# Substitutions in a minibinder against a ZrgA family protein

The target was a ZrgA family zinc uptake protein from Marinobacter.

Target sequence: MKLSRPKPSHLALTLLLLTPSASLLAADALASHEHGHGTLQLAVSGNQVELLLRSPAYNLLGFEHAASTEAERQIRDRVMTWLTQTPLVNTPDQACEIHTSKSHQDNGKASHNHQDEGEHHDESGAGHSDIEISQTLICQGLGDDPELGTPLPERFPELEHLDIEWLSAAGQGAIRLEHGQATFHLAH

Starting minibinder sequence: DDDERRRIDRLVELFLAAIEKVEDEEDIFRLLRRFFRMYRRFSRGGGIDENLISMIARVARRKLRDNQ

Predicted structure:
């Protein structure tokens, strides 16, 4: 009978795999909402890119409250139209086209907060909102190590940091774009 | 919604393809961490599909065993 010594890292990894992944998901959630900071996640399969942009509304609109003036509504409408009609990543040759595009604005208020009495101002715990954009892009000629760009940092100066994460059949990675950077490579 | 389901199905497909190519323990863990970070974002409603998580964990655990 061979008695193998379990390594501490193997025991910790095994225990982590057996537990619900709520702690991994919760840690990611706690780090995600910050002014000046947005996230872009890519799932790349062949010529298809699934992406999800998430950002505090301030970074994209210049305000976080619900649009209440005509000027604010016009800003929101222009920004949301641009976000949904523009491929949020593309190749240098602009080979990506939108197959689907959807937007959602989460005002930070639970939908079940309907029975609270009194008037709650935007500052009463629902003052932060996030914007999400999901797109499916079809990108012809996407190779093994595509260079992709994003128009987001140039379009939205308040988006000072963009964390990009990706998963593909060939691998996975992450990069933070800063200070006007707009391009990245999916390999390594 | 249907788009969310498609995004999650695509993410699972990519995880299953990528984990076949991974050769060491730290890369398995890194891939798991990446998958769950992206799964959380792709799953908008904040709901957790425990059956999916269990399946992903089983695949990873099998890969760890096969690499030993």
């Amino acid at each position: 009978m061979k008695l193998s010594r379990p390594k501490p890292s193997h025991l910790a990894l095994t225990l982590l795999l057996l537990t619900p992944s709520a702690s991994l998901l919760a840690a990611d959630a706690l780090a995600s909402h910050e002014h000046g900071h947005g996230t872009l996640q890519l799932a790349v399969s062949g010529n298809q890119v699934e992406l999800l942009l998430r950002s505090p509304a301030y970074n994209l609109l210049g305000f976080e409250h619900a649009a209440s003036t005509e000027a604010e509504r016009q800003i929101r409408d222009r920004v949301m139209t641009w976000l949904t009609q523009t491929p949020l990543v593309n190749t240098p040759d602009q080979a990506c086209e939108i197959h689907t595009s959807k937007s959602h604005q989460d005002n930070g208020k639970a939908s079940h907060n309907h029975q609270d009495e009194g008037e709650h101002h935007d500052e009463s715990g629902a003052g932060h909102s996030d914007i999400e954009i999901s797109q499916t892009l079809i990108c012809q000629g996407l190779g093994d190590d595509p260079e992709l760009g994003t128009p987001l940092p140039e379009r939205f100066p308040e988006l000072e940091h963009l964390d990009i994460e990706w998963l593909s059949a060939a691998g996975q990675g992450a990069i933070r774009l800063e200070h006007g950077q707009a391009t990245f490579h999916l390999a390594h | 919604d249907d788009d969310e389901r498609r995004r999650i199905d695509r993410l699972v497909e990519l995880f299953l393809a990528a984990i076949e190519k991974v050769e060491d323990e730290e890369d398995i863990f890194r891939l798991l961490r990446r998958f769950f970070r992206m799964y959380r974002r792709f799953s908008r409603g904040g709901g957790i599909d425990e059956n999916l998580i269990s399946m992903i964990a089983r695949v990873a655990r099998r890969k760890l065993r096969d690499n030993q």

Every structure and binding effect described here was predicted by computation, and none was measured.

1. Ile56Val appeared, in the predictions, to have essentially no effect on binding. This position lay in the binder's third helix, where neither isoleucine nor the slightly smaller valine made steady contact with the target. We kept the starting design.

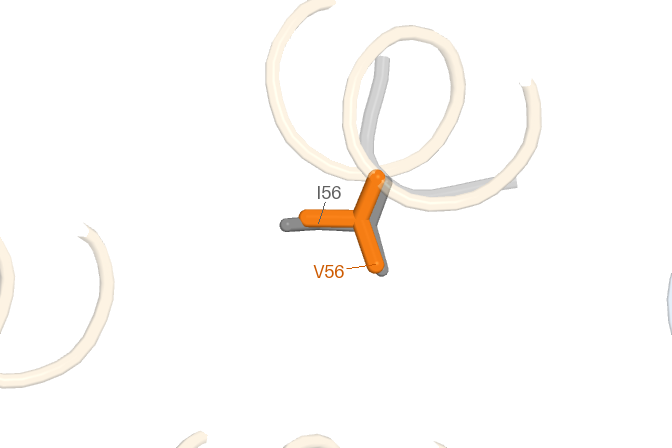
Close-up of Ile56Val, with the old side chain gray and the new one orange; target residues, blue in these close-ups, are too distant to be drawn here. Here and below, any dashes link polar atoms that lie close in one sampled model; a bond that most other predictions lack is treated as absent in the text.

2. Phe29Trp was expected to leave the complex about as stable as before. In the binder's second helix, phenylalanine had rested against the target's Leu13, whereas the larger tryptophan lay against Ser9. Binder Arg37 and Arg41 also picked up packing with the target's Glu165 and Leu52, respectively, but there was no net benefit, and Phe29 stayed.

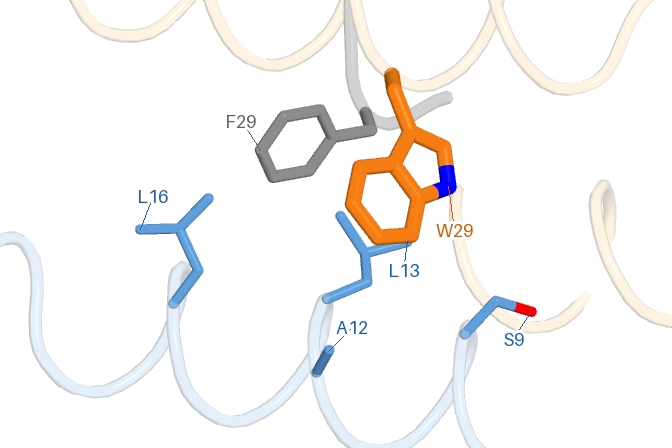
Phe29Trp beside target residues Ser9, Ala12, Leu13 and Leu16.

3. After Met38Leu, the binder was predicted to hold on about as tightly as the best design so far. From the second helix, the long, flexible methionine had reached the target's Gln41, Leu42, Ala43 and Leu167. The branched leucine retained only Gln41. Other contacts came and went, including a new hydrogen bond from the backbone of binder Asp27 to target Gln172, so gains may have balanced losses. We kept methionine.

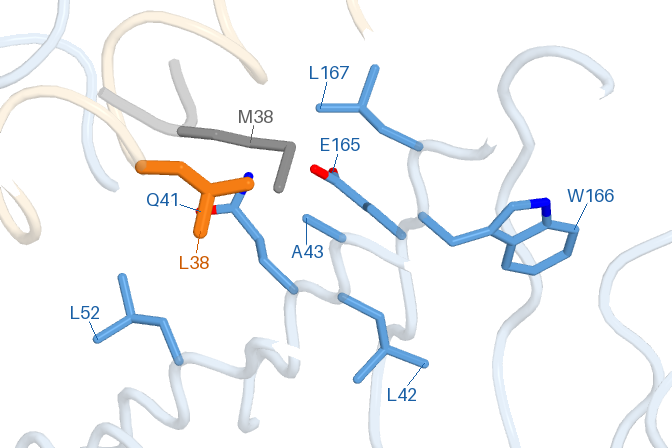
Met38Leu among target residues including Gln41, Leu42, Ala43 and Leu167.

4. Putting Phe29Met into the best design so far left its modelled grip much the same. The contact with the target's Leu13 disappeared, and methionine found no steady partner in its place. That suggested the aromatic ring was contributing little. This substitution was not carried forward.

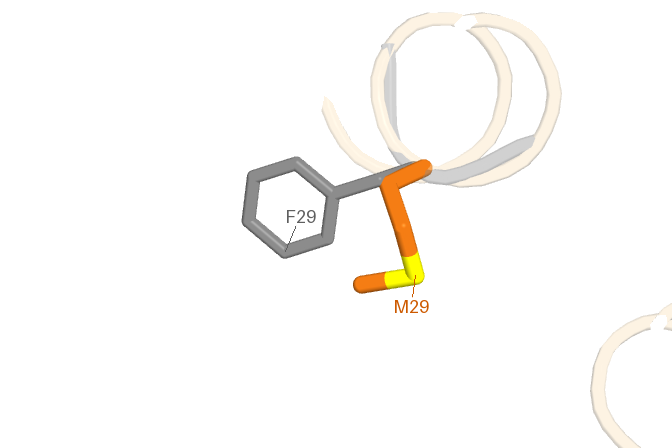
Phe29Met, with the old binder laid onto the new pose and no target residue near enough to draw.

5. Phe29Ser appeared to make little difference to predicted binding. Although small and polar, serine still touched the target's Leu13. We had now seen a larger ring, a flexible chain and a small hydroxyl group all tolerated here, so this part of the target seemed to ask for no particular chemistry. The starting design remained the best design so far.

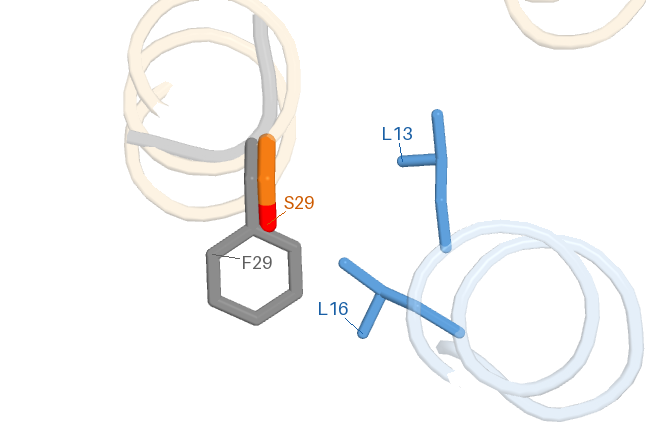
Phe29Ser beside the target's Leu13 and Leu16.

6. Ala18Asn was expected to strengthen the complex greatly. In the binder's first helix, alanine had only grazed the target's Leu167, Ser168 and Ala169, where a strand runs into a loop. Asparagine packed against Leu167 and Gly171 and formed a hydrogen bond to the backbone of Ser168. A short amide is well suited to pairing with exposed backbone, and that probably explained much of the gain. Binder Arg34 also came to rest on target Gly173. This mutant became the best design so far, and we built on it from here.

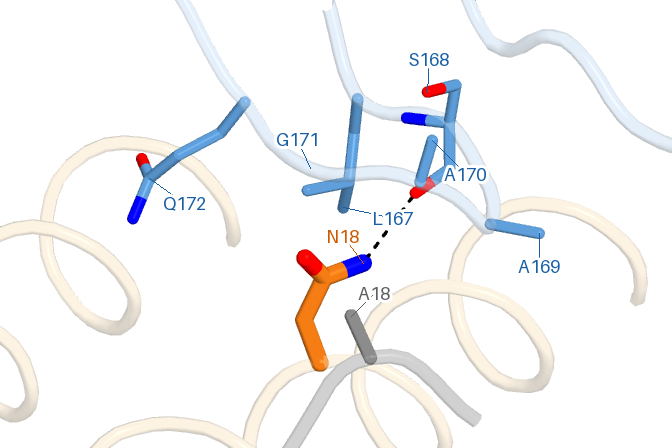
Ala18Asn beside the target stretch from Leu167 to Gln172.

7. After Arg10Tyr, the binder was predicted to hold the target more loosely than the best design so far. In that design, this first-helix arginine lay against the target's Glu50. Tyrosine kept that contact and added Ser45 and Gln48, while binder Arg34 lost touch with target Gly173. Touching more of the target evidently did not help, perhaps because a positive charge beside the acidic Glu50 had been removed. We kept arginine.

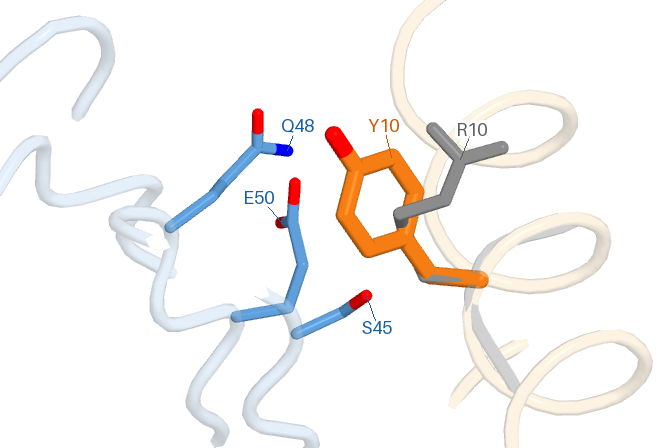
Arg10Tyr with the target's Ser45, Gln48 and Glu50.

8. Grafting Arg37His onto the best design so far left its computed grip about unchanged. From the second helix, arginine had packed against the target's Glu165 and formed a salt bridge with it. Histidine offered a hydrogen bond to the same glutamate, and binder Arg34 gained packing there. The salt bridge from position 37 thus seemed replaceable, but with nothing gained, Arg37 stayed.

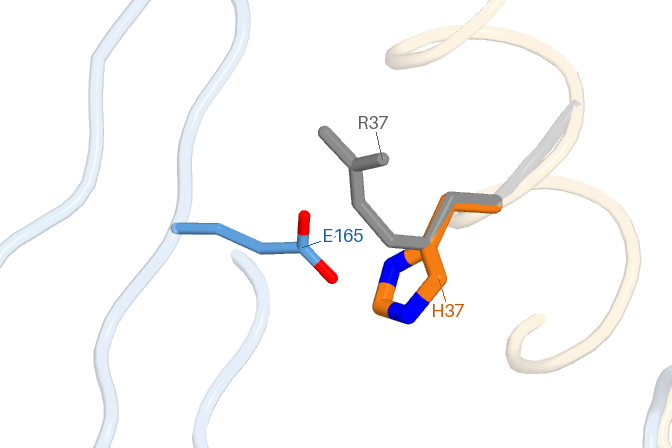
Arg37His beside the target's Glu165.

9. Arg44Gln appeared to have no real effect on predicted binding. In the loop after the binder's second helix, arginine had made salt bridges with the target's Asp106 and Glu132 and a hydrogen bond with His104. Glutamine merely brushed Glu132. Why did losing so much cost so little? Arginine had also sat near the target's positively charged Arg54, so relief from repulsion may have offset the loss. We did not adopt the substitution.

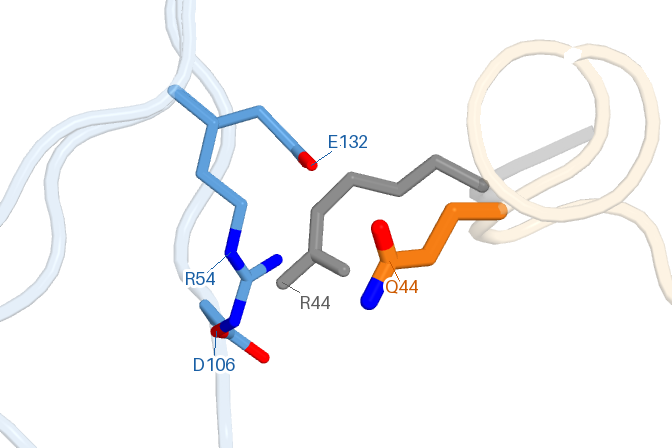
Arg44Gln with the target's Arg54, Asp106 and Glu132.

10. Glu25Asn was expected to leave the strength of the complex roughly where it was. Near the start of the binder's second helix, glutamate had made only glancing contact with the target's Arg5, and asparagine had no steady partner. The negative charge was apparently doing little for the interface. The best design so far stood.

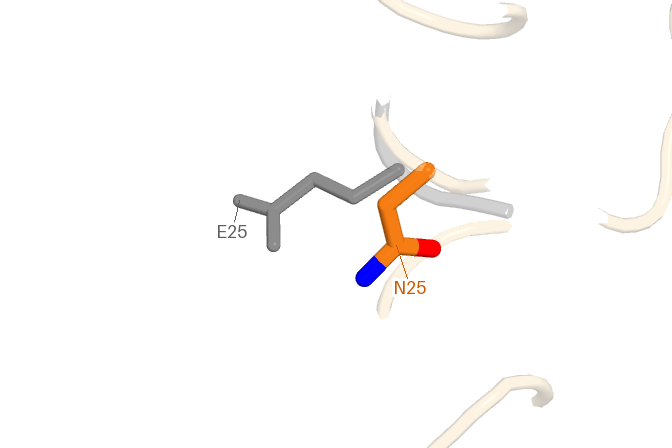
Glu25Asn, with no target residue within drawing distance.

11. After Leu11Met, the binder was predicted to hold on far more loosely than the best design so far. At this first-helix position, both side chains only lightly touched the target's Ala43 and Leu167. Elsewhere, binder Phe42 lost its packing on target Ala43, and binder Met38 gained contact with target Glu165. These changes did not readily explain so large a loss, although leucine's branched shape may have helped position the neighbouring hydrophobic side chains. We retained Leu11.

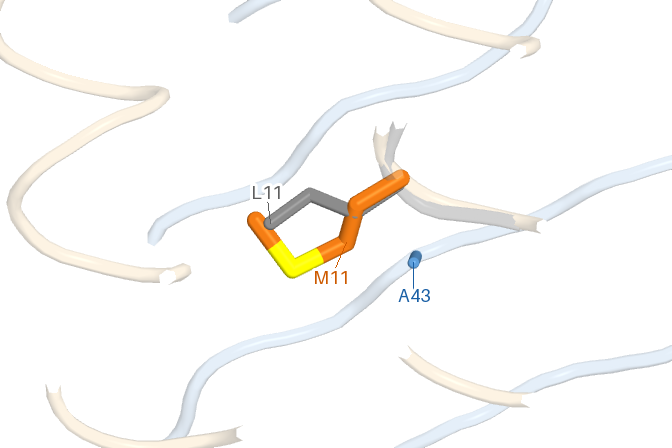
Leu11Met beside the target's Ala43.

12. Introducing Arg7Tyr into the best design so far loosened its modelled grip. Like the arginine it replaced in the first helix, tyrosine packed against the target's Glu50, and it added a hydrogen bond to Gln41. However, binder Leu31, Arg34 and Arg41 each lost some packing. As at position 10, a neutral ring seemed a poorer neighbour for Glu50 than a flexible, positive side chain. Arg7 stayed.

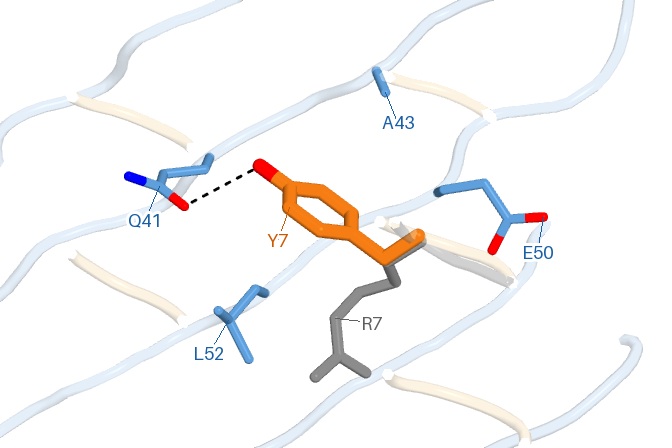
Arg7Tyr among the target's Gln41, Ala43, Glu50 and Leu52.

13. Arg34Asn appeared to impair predicted binding severely. From the second helix, arginine had formed a salt bridge with the target's Glu165, made a hydrogen bond to Gln172 and packed along Gln172 and Gly173. The shorter, neutral asparagine preserved only the hydrogen bond. A new salt bridge between binder Arg10 and target Glu50 did not make up the difference. Charge and reach probably both mattered here, though this mutant removed them together. We kept arginine.

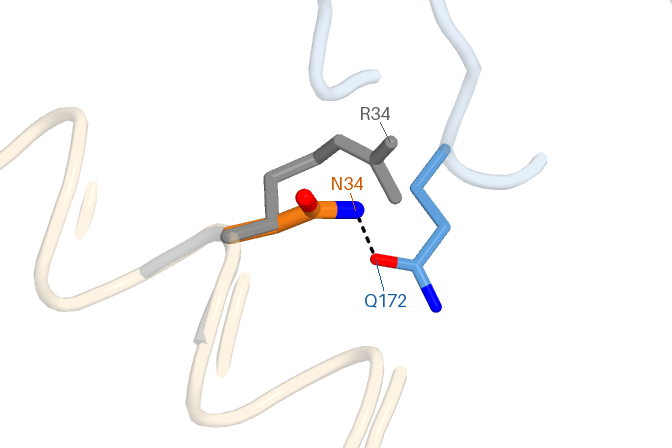
Arg34Asn beside the target's Gln172.

14. Phe42Leu was expected to weaken the complex. Late in the second helix, phenylalanine had covered the target's Ala43 and Leu52, whereas leucine lost both and only skimmed Glu50. The binder also shifted on the target, gaining some polar contacts but losing the salt bridge from its Asp3 to target Lys102. The broad ring may have helped seat the binder on this hydrophobic patch, and we left it in place.

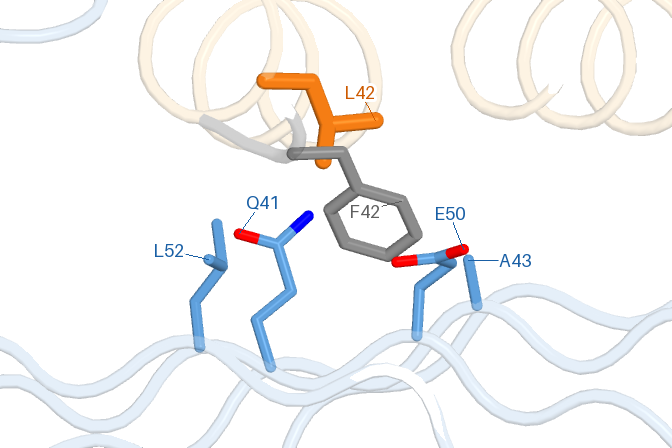
Phe42Leu among the target's Gln41, Ala43, Glu50 and Leu52.

15. After Arg33Lys, the binder was predicted to hold on about as firmly as the best design so far. This second-helix arginine had no steady partner on the target, and lysine only just reached the target's Leu24. Exchanging one positive side chain for another at the margin seemed to matter little, and we did not carry it forward.

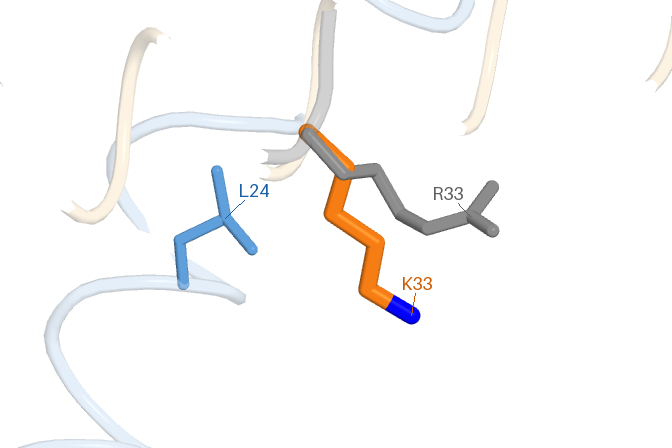
Arg33Lys beside the target's Leu24.

16. Grafting Leu14Ala onto the best design so far improved its predicted grip. From the first helix, leucine had touched the target's Ala43, Val44 and Ser45 as well as Leu167, Ser168 and Ala169. Alanine kept only Leu167 and Ser168. Yet earlier in that helix, binder Arg6 gained a hydrogen bond to target Thr100, and Arg7 gained one to Ser134 along with packing on Leu52. Binder Asn18 and Arg41 gave up some packing. Removing bulk may have let the helix settle more favorably against the target's strands. We kept this substitution.

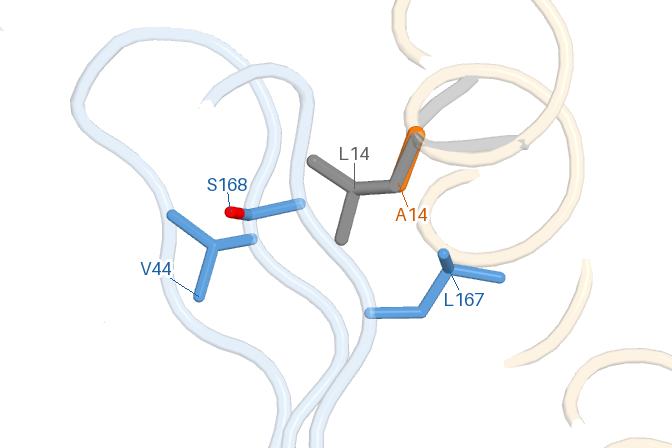
Leu14Ala with the target's Val44, Leu167 and Ser168.

The best design overall was therefore Leu14Ala/Ala18Asn. Its interface was modelled with confidence, and it was predicted to bind far better than the starting design.

Final sequence: DDDERRRIDRLVEAFLANIEKVEDEEDIFRLLRRFFRMYRRFSRGGGIDENLISMIARVARRKLRDNQ

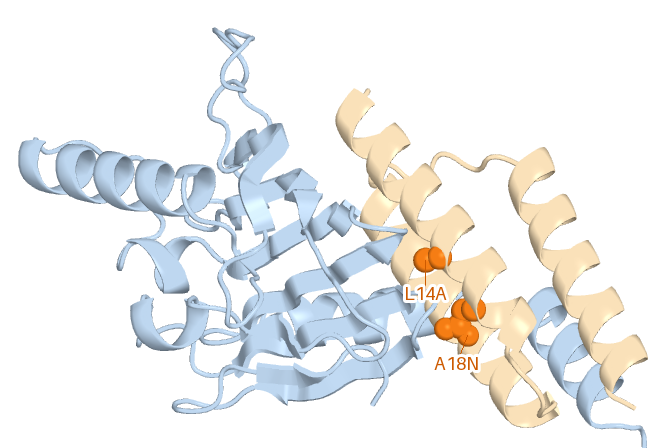
The whole final complex, with the target pale blue, the binder pale orange and the side chains of Leu14Ala/Ala18Asn as orange spheres.

So what did this target want from a binder? The predictions favored the first two helices lying across its strands, with Asn18 and Arg34 as polar anchors. Position 18 was best served by an amide able to pair with the backbone of target Ser168. Position 34 called for a long, positive side chain reaching the target's Glu165 and Gln172. Near target Glu50, arginine was preferred to tyrosine at binder positions 7 and 10.

Around the target's hydrophobic Ala43, Leu52 and Leu167, shape seemed to count for more than sheer size. The predictions favored leucine over methionine at binder position 11, phenylalanine over leucine at 42, and the small alanine over leucine at 14, a preference seen with Asn18 already present. Binder positions 25, 29, 33, 37, 38, 44 and 56 tolerated the substitutions tried, without benefit.

The predictions argued most strongly against replacing Arg34 with a short, neutral residue or Leu11 with methionine. They also warned against judging a side chain by how much it touched, since Tyr10 reached more of the target and did worse, while Ala14 reached less and did better.